The target is a MepB family protein from Arthrobacter. The site lies mainly along its N-terminal helix and the loop that follows.

Target sequence: MQQSMEMWAAAGLAWDDVAPEPEGADYRAHSLLLGGRPAVFRRAKTTPTKLGQFVTLWQRSADGPIRPFDTHDGVALFVIQAGQGAGLGQFVFPEAALARHGVVSIDGKGGKRAMRVYTPDVETTSAQARRSQTWQCDYFLPMDAPAARVLELYSA

Starting minibinder, 81 residues: DQDIIENVQIKIHLPGGLILVIVLFLSEEDGKFFLLIVIVKINLKLKTADKPIKISIPIKKEDKDKVKKFIKNLREEVKKQ

Modelled complex:
């Protein structure tokens, strides 16, 4: 998470209320405010035998079971740090993008508890992975992204 | 990647639409503690930022709690302004 905070600092993006989420610690889960808007942070992981990286993205319901994030949760931004070395960066997904692509549930319908992310440097081979990479990379910031580009995505 | 124990962000408004952003992180990596200082000058009129200056200072384990308290107190003082 420090590397993402360095990017936010370099763009003058304010953060507050940074709280670790212990159940998501394997993916460095945190909740925070970014520019006054509710956000979540995760670090995606490389997995054996599959291209791209895997990240869990779920809420614990009051009744105990895990569920997808939902449009009623009030989370504006989903920040997924992904990649390695020169390919390191972060996806800045607005809620609407994740809802459109079936990751965030809408009124309790649909959604997923995890996703696979593909940084631009990944050479996707299946049509499904290539389609996922295409829409995801509209929201990708390399670690050296100009401040104006960082602010553009975080303001969407 | 390092774990963040404590942090503060300070914005100093300068003449000519400039902002100086100063960030202090108390972090841990492999049982070692560091104070990271990040300094950025931002031009609000041009919407540009200079390359950040980063300084990493090793912190002795015995001083960790003092540094954490200092950062927390500084954050409280910044919020009063």
């Amino acid at each position: 998470m420090q590397q993402s905070m360095e990017m936010w600092a370099a763009a003058g993006l304010a953060w507050d209320d940074v709280a670790p989420e212990p159940e998501g610690a394997d993916y460095r889960a945190h909740s925070l405010l970014l520019g006054g808007r509710p956000a979540v942070f995760r670090r995606a992981k490389t997995t054996p035998t599959k291209l791209g990286q895997f990240v869990t993205l779920w809420q614990r319901s009051a009744d105990g079971p895990i569920r997808p994030f939902d449009t009623h949760d009030g989370v504006a931004l989903f920040v997924i740090q992904a990649g390695q070395g020169a390919g390191l960066g972060q996806f800045v997904f607005p809620e609407a993008a994740l809802a459109r692509h079936g990751v965030v549930s809408i009124d309790g319908k649909g959604g997923k508890r995890a996703m696979r992310v593909y940084t631009p440097d990944v050479e996707t081979t299946s049509a499904q992975a290539r389609r996922s990479q295409t829409w995801q990379c509209d929201y990708f910031l390399p670690m050296d992204a100009p401040a104006a580009r960082v602010l553009e995505l975080y303001s969407a | 990647d390092q774990d963040i124990i404590e942090n503060v962000q300070i914005k100093i408004h300068l003449p000519g639409g400039l902002i100086l952003v100063i960030v202090l992180f108390l972090s841990e990596e492999d049982g070692k503690f560091f104070l990271l200082i990040v300094i950025v000058k931002i031009n609000l009129k041009l919407k540009t930022a200079d390359k950040p200056i980063k300084i990493s200072i090793p912190i002795k384990k015995e001083d960790k709690d003092k540094v954490k308290k200092f950062i927390k107190n500084l954050r409280e003082e910044v919020k009063k302004q």

Nothing was measured in the laboratory; all structures and outcomes here are computed predictions.

In the starting model, the binder laid its β-strands across target Gln2, Met5, Glu6 and Ala10 in the helix, and target Gly12, Leu13 and Trp15 in the loop. Each mutant was made from, and compared with, the best design so far, called the parent. Changes were carried forward only when a mutant outperformed its parent.

## Mutant 1: Gln9→Trp

Binder Gln9, in the first strand, hydrogen-bonded to the backbone of target Leu13 and lay against target Trp15. With tryptophan there, the design underperformed in silico, and no reliable bound arrangement emerged. The bulky ring probably could not reproduce the glutamine's bond to the loop.

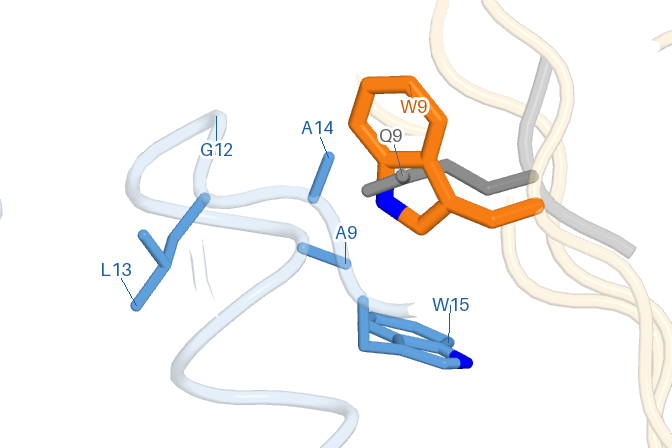
Gln9→Trp, with the old side chain gray, the new one orange, and target Ala9, Gly12, Leu13, Ala14 and Trp15 blue. In every panel, a dashed line is a polar contact in that particular model; some don't hold up in repeat predictions, and the text doesn't count them.

## Mutant 2: Gly17→Ser

Binder Gly17 sat in a loop, without lasting contact with the target. The serine mutant underperformed the parent and could not be placed with confidence. Contacts do not explain this, although glycine permits backbone angles that the loop may have needed.

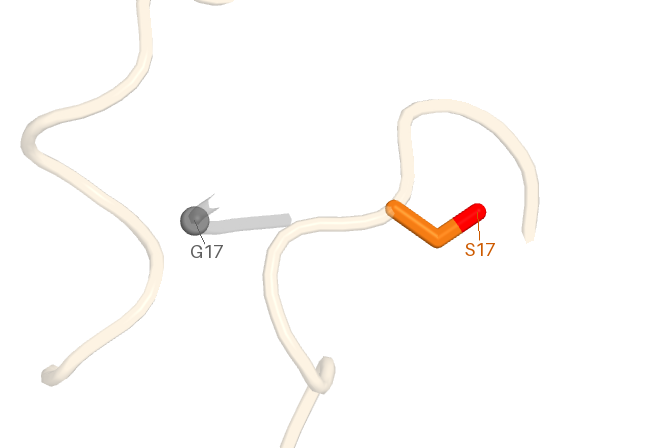
Gly17→Ser, laid onto the parent's pose, with no target residue near enough to draw.

## Mutant 3: Asp3→Trp

Asp3, early in the binder's first strand, only grazed target Arg28. Tryptophan underperformed in silico, leaving the binding mode uncertain. Losing a negative charge near the arginine may have mattered, as may adding a large ring.

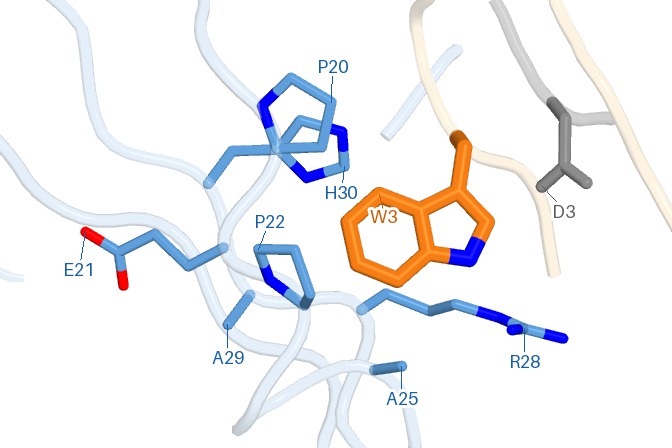
Asp3→Trp among target residues including Pro20, Pro22, Arg28 and His30.

## Mutant 4: Lys11→Ser and Lys54→Glu

Binder Lys11 touched target Gly12 and hydrogen-bonded to its backbone, while Lys54, in the binder's fifth strand, formed a salt bridge with target Glu6. Together the changes underperformed the parent. The complex was poorly defined. Serine may have been too short to reach the loop, and glutamate would be expected to repel Glu6, but neither change was tested alone.

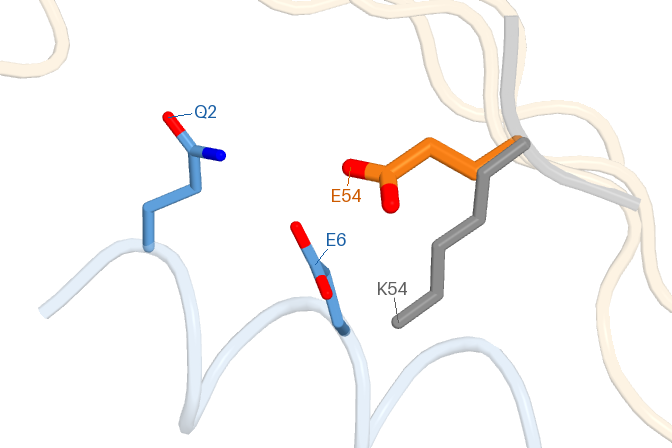
Lys54→Glu, laid onto the parent's pose, beside target Gln2 and Glu6.

## Mutant 5: Ile4→Lys and Val23→Ile

Binder Ile4, in the first strand, rested against target Gln2, and binder Val23, in the second, against target Trp15. This mutant underperformed in silico and gave no dependable complex. Either a charge at position 4 or extra bulk beside the tryptophan could have been responsible.

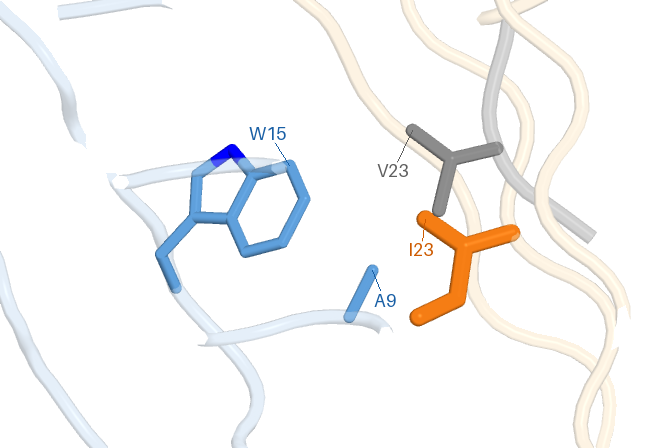
Val23→Ile beside target Ala9 and Trp15.

## Mutant 6: Ile4→Ser

Here binder Ile4, the neighbor of target Gln2, was changed alone. Serine underperformed isoleucine, and the binder's placement became uncertain. A small polar side chain probably offered too little nonpolar surface, and serine also favors strands less than isoleucine does.

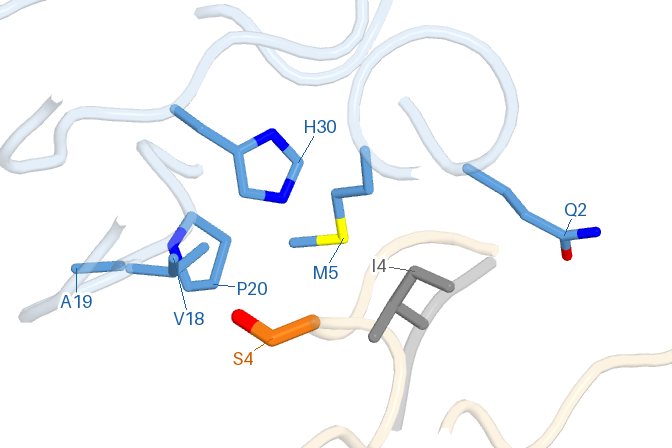
Ile4→Ser with nearby target residues, including Gln2, Met5, Val18 and Pro20.

## Mutant 7: Lys47→Val

Lys47, in the binder's fourth strand, brushed target Ala148 in a helix near the C-terminus. The mutant matched the parent in silico and was not kept. Valine sat more closely against Ala148, but this small peripheral contact apparently added little.

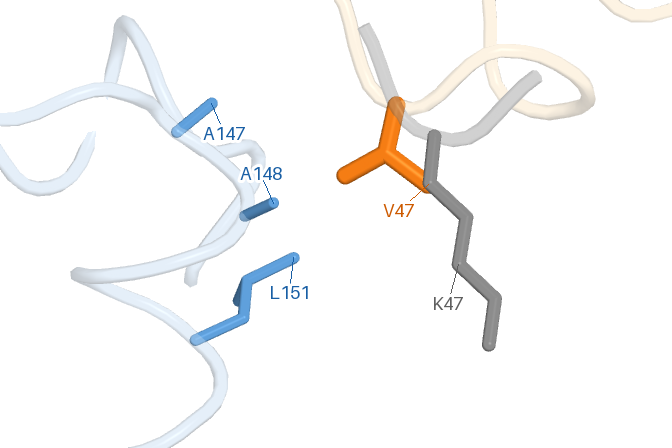
Lys47→Val facing target Ala147, Ala148 and Leu151.

## Mutant 8: Gln2→Pro

The binder's own Gln2, in its N-terminal loop, hydrogen-bonded to target Gln2. The proline mutant outperformed the parent in silico and replaced it.

Proline lay against target Gln2, while binder Asp1 gained contact with target Met1 and hydrogen bonds to the backbone of target Gln2 and Gln3. Binder Lys54 lost its close packing with target Glu6. Because proline restricts the backbone, it may have held the terminus where Asp1 could engage the start of the helix.

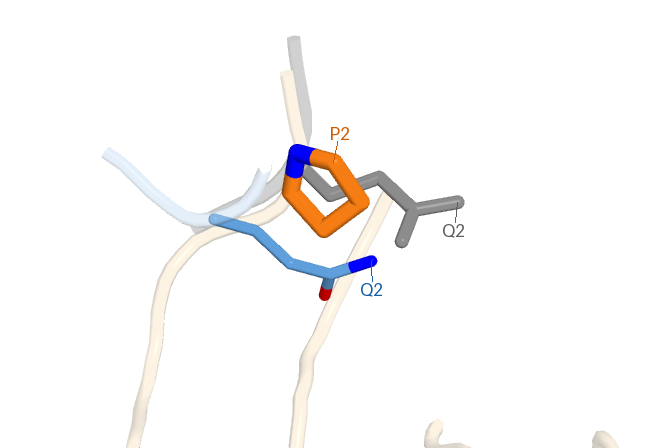
Binder Gln2→Pro next to target Gln2.

## Mutant 9: Ile4→His

In the new parent, binder Ile4 touched both Gln2 and Met5 of the target. Histidine underperformed by a wide margin, with no trustworthy bound structure. Its flat, polar ring was probably a poor substitute for an aliphatic group beside methionine.

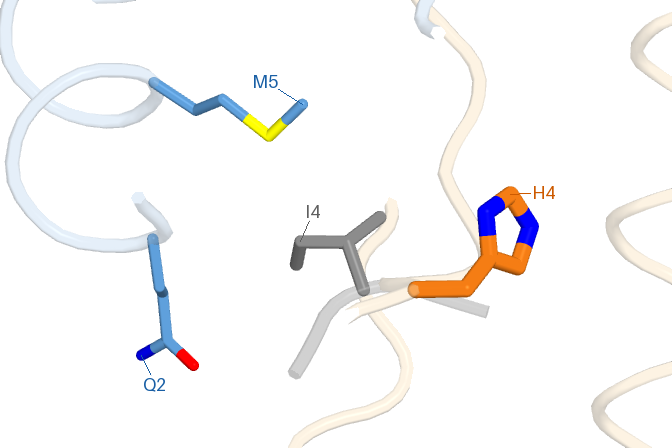
Ile4→His beside target Gln2 and Met5.

## Mutant 10: Ile4→Val

The same isoleucine, against target Gln2 and Met5, was shortened by one carbon. This mutant far outperformed the parent in silico, and the change was carried forward.

Valine kept both contacts. Binder Phe25 now also reached target Glu6, although binder Lys79 lost a salt bridge with target Asp17. Unlike serine, histidine or lysine, valine preserves isoleucine's nonpolar, β-branched character, and its smaller size may have let the sheet settle better against the helix.

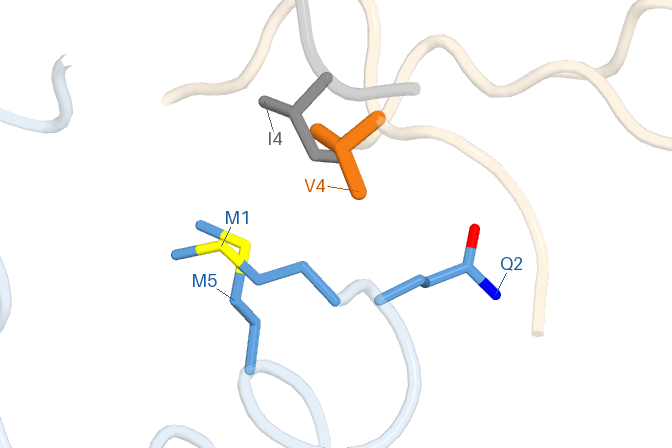
Ile4→Val with target Met1, Gln2 and Met5.

## Mutant 11: Lys11→Arg and Ile42→Val

Binder Lys11 hydrogen-bonded to the backbone of target Gly12, and Ile42, in the binder's third strand, skimmed target Ala9 through Gly12. The pair outperformed the parent, and both changes were kept.

Arginine retained the bond and added contact with target Ala14, while valine nestled against target Ala11 and Gly12. Binder Gln9 moved its hydrogen bond from the backbone of target Leu13 to that of Trp15. Longer reach at one position and less bulk at the other may both have helped, but their shares could not be separated.

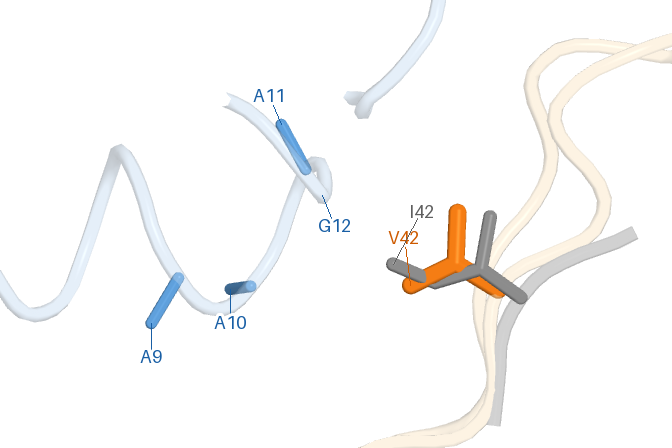
Ile42→Val beside target Ala9, Ala10, Ala11 and Gly12.

## Mutant 12: Gln9→Val and Arg11→Met

Binder Gln9 and Arg11 bonded to the target backbone at Trp15 and Gly12, and leaned on Trp15 and Ala14, respectively. In silico, the double mutant underperformed severely. Valine still touched Trp15 and methionine met Gly12, but both hydrogen bonds were gone. This suggests that the loop's exposed backbone favors polar partners over nonpolar contact alone.

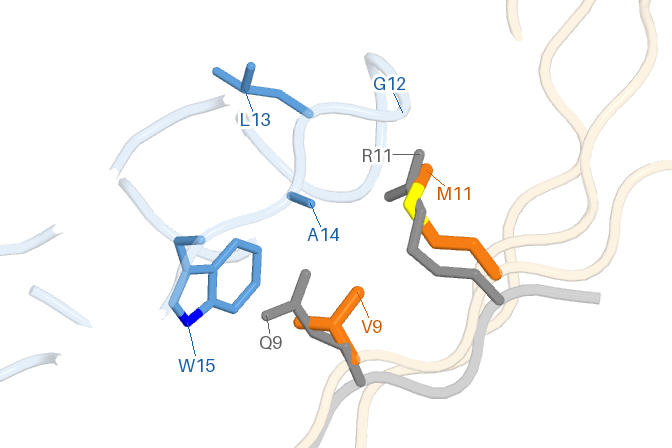
Gln9→Val and Arg11→Met along target Gly12, Leu13, Ala14 and Trp15.

## Mutant 13: Arg11→Lys and Ala49→Leu

Binder Arg11 engaged target Gly12 and Ala14, while Ala49, in the binder's fourth strand, scarcely reached target Ala10 and Ala147. The mutant greatly underperformed its parent.

Leucine contacted target Ala11 and Ala147, but lysine only brushed the loop, and binder Val42 lost its contacts with target Ala11 and Gly12. Since lysine had bonded to Gly12 in earlier parents, the leucine may have wedged the surfaces apart, though its effect was not isolated.

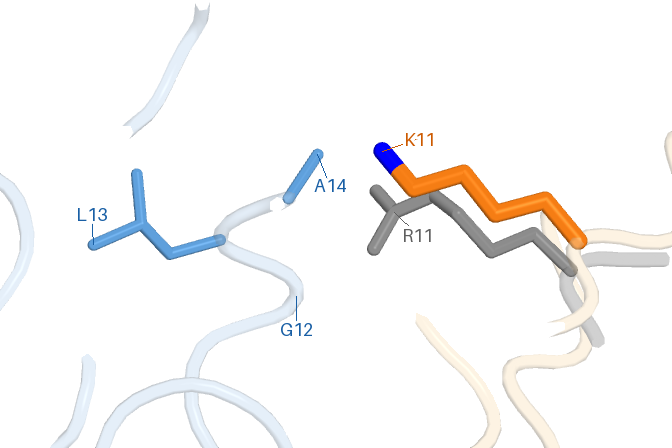
Arg11→Lys near target Gly12, Leu13 and Ala14.

## Mutant 14: Ile19→Leu

Ile19, in the binder's second strand, made only glancing contact with target Gly12. Leucine performed about equally in silico, so the parent stayed. The new side chain was just as peripheral, which probably explains the tolerance, even though binder Asp1 lost its bond to target Gln2 and binder Val42 its contact with Gly12.

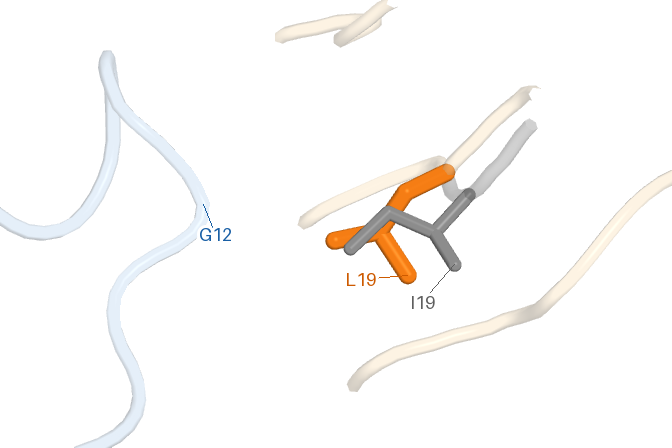
Ile19→Leu near target Gly12.

## Mutant 15: Asp3→Trp and Val4→His

Binder Asp3 now formed a salt bridge with target Arg28, and binder Val4 fitted against target Gln2 and Met5. Changing both gave a mutant that underperformed heavily.

Tryptophan spread over a patch including target Pro20, Pro22, Arg28 and His30, and bonded to the backbone of target Ala29. Histidine lay against target Val18 and Pro20 instead of the helix, while binder Asp1 lost its bonds to target Met1 and Gln2. The new contacts apparently came at the cost of more useful ones.

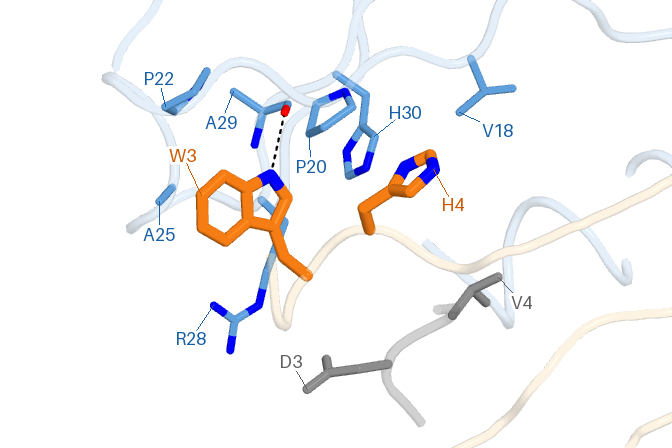
Asp3→Trp and Val4→His, with the parent laid onto the new pose, near target Val18, Pro20, Pro22, Arg28 and His30.

## Mutant 16: Ala49→Ser

Binder Ala49, just within reach of target Ala10 and Ala147, received a hydroxyl group. Serine outperformed alanine in silico, making this the new parent.

The serine hydrogen-bonded to the backbone of target Ala10. Binder Val21 gained contact with target Ala9, while binder Leu36 lost contact with target Glu6. Serine seems to have supplied a polar partner in a space that may have been too tight for leucine.

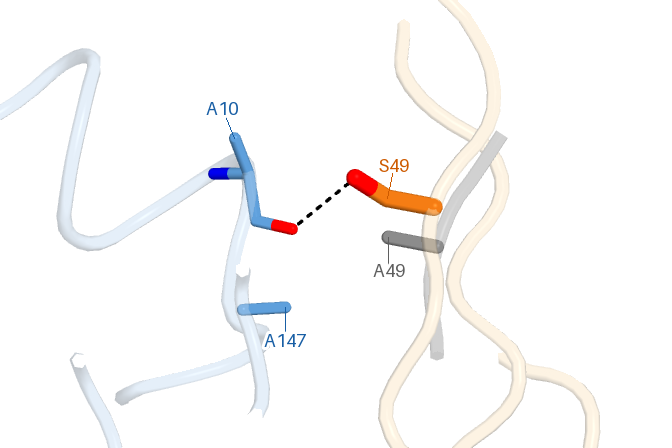
Ala49→Ser with target Ala10 and Ala147.

## Mutant 17: Arg11→Asp

Binder Arg11, bonded to the backbone of target Gly12 and resting on Ala14, was changed alone. The mutant underperformed the parent. Aspartate lost the bond and hardly reached Ala14, which binder Gln9 now touched. The likely reason is that a carboxylate on a short side chain can neither span the gap nor donate a hydrogen bond to a backbone carbonyl.

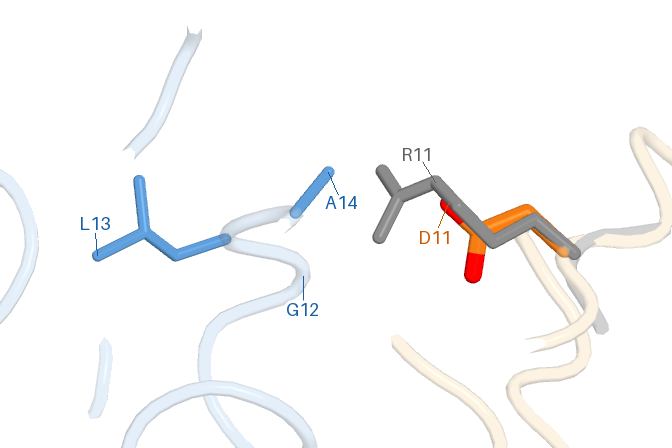
Arg11→Asp beside target Gly12, Leu13 and Ala14.

## Mutant 18: Leu36→Gln

Leu36, in the binder's third strand, lay against target Gln2. Mutant and parent were roughly level in silico, and leucine was retained. Glutamine hydrogen-bonded to Gln2, with some reshuffling of contacts around target Glu6, Ala10 and Ala11. A polar contact apparently substituted for a nonpolar one at little cost or gain.

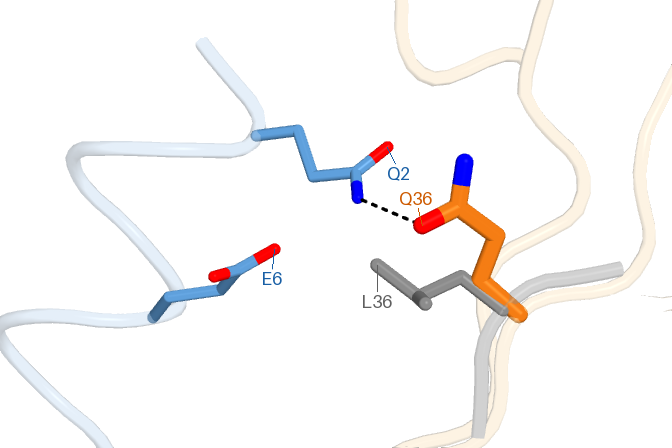
Leu36→Gln beside target Gln2 and Glu6.

## Mutant 19: Phe25→Asp

Phe25, in the binder's second strand, covered target Gln2, Met5 and Glu6. Aspartate underperformed by a large margin in silico. It hydrogen-bonded to Gln2, but the ring's broad contact vanished, and binder Val42 lost touch with target Ala11. Both the missing nonpolar surface and a negative charge near Glu6 probably contributed.

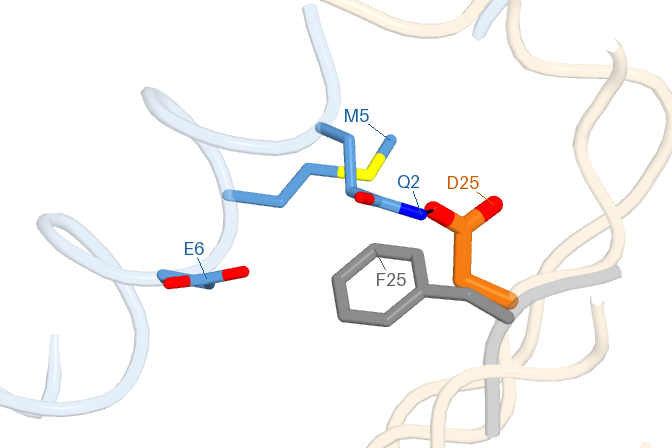
Phe25→Asp facing target Gln2, Met5 and Glu6.

## The resulting design

Mutant 16 was the best overall. It carried Gln2→Pro, Ile4→Val, Lys11→Arg, Ile42→Val and Ala49→Ser, far outperformed the starting design in silico, and had a confidently predicted interface.

Final sequence: DPDVIENVQIRIHLPGGLILVIVLFLSEEDGKFFLLIVIVKVNLKLKTSDKPIKISIPIKKEDKDKVKKFIKNLREEVKKQ

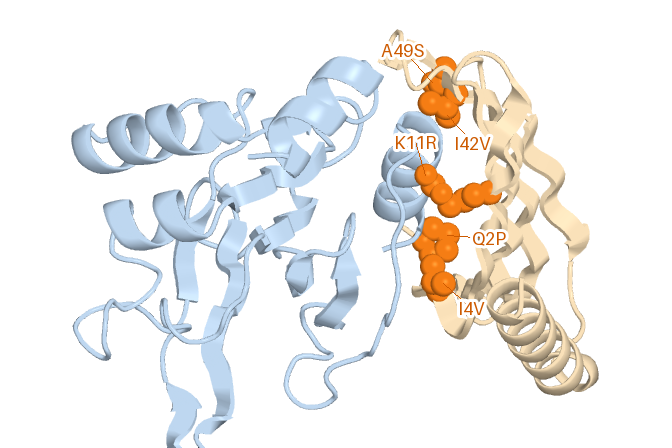
The whole final complex, with the target pale blue, the binder pale orange, and side chains that differ from the start as orange spheres.

Against the target helix, the predictions favor a closely fitting, mostly nonpolar sheet. Binder Val4 and the aromatic Phe25 cover target Gln2 and Met5, while compact valines at binder positions 21, 40 and 42 meet target Ala9 through Gly12. Proline at binder position 2 appears to help Asp1 bond to the target's N-terminal backbone.

Where the target exposes backbone elsewhere, the predictions favor hydrogen-bonding side chains of suitable length: a short Ser49 for target Ala10, a long Arg11 for target Gly12, and Gln9 for target Trp15, which binder Asn7 and Val23 also contact. They support keeping binder Asp3 opposite target Arg28, binder Lys54 opposite target Glu6, and glycine at binder position 17. Binder positions 19, 36 and 47 tolerated the changes tried.

The models argue against polar residues at binder position 4, aspartate at 11 or 25, and tryptophan at 3 or 9. Less directly, from paired changes, they disfavor bulk at 49 and purely nonpolar side chains at 9 and 11. Extra contacts are not expected to improve binding if they displace those along the helix and its loop.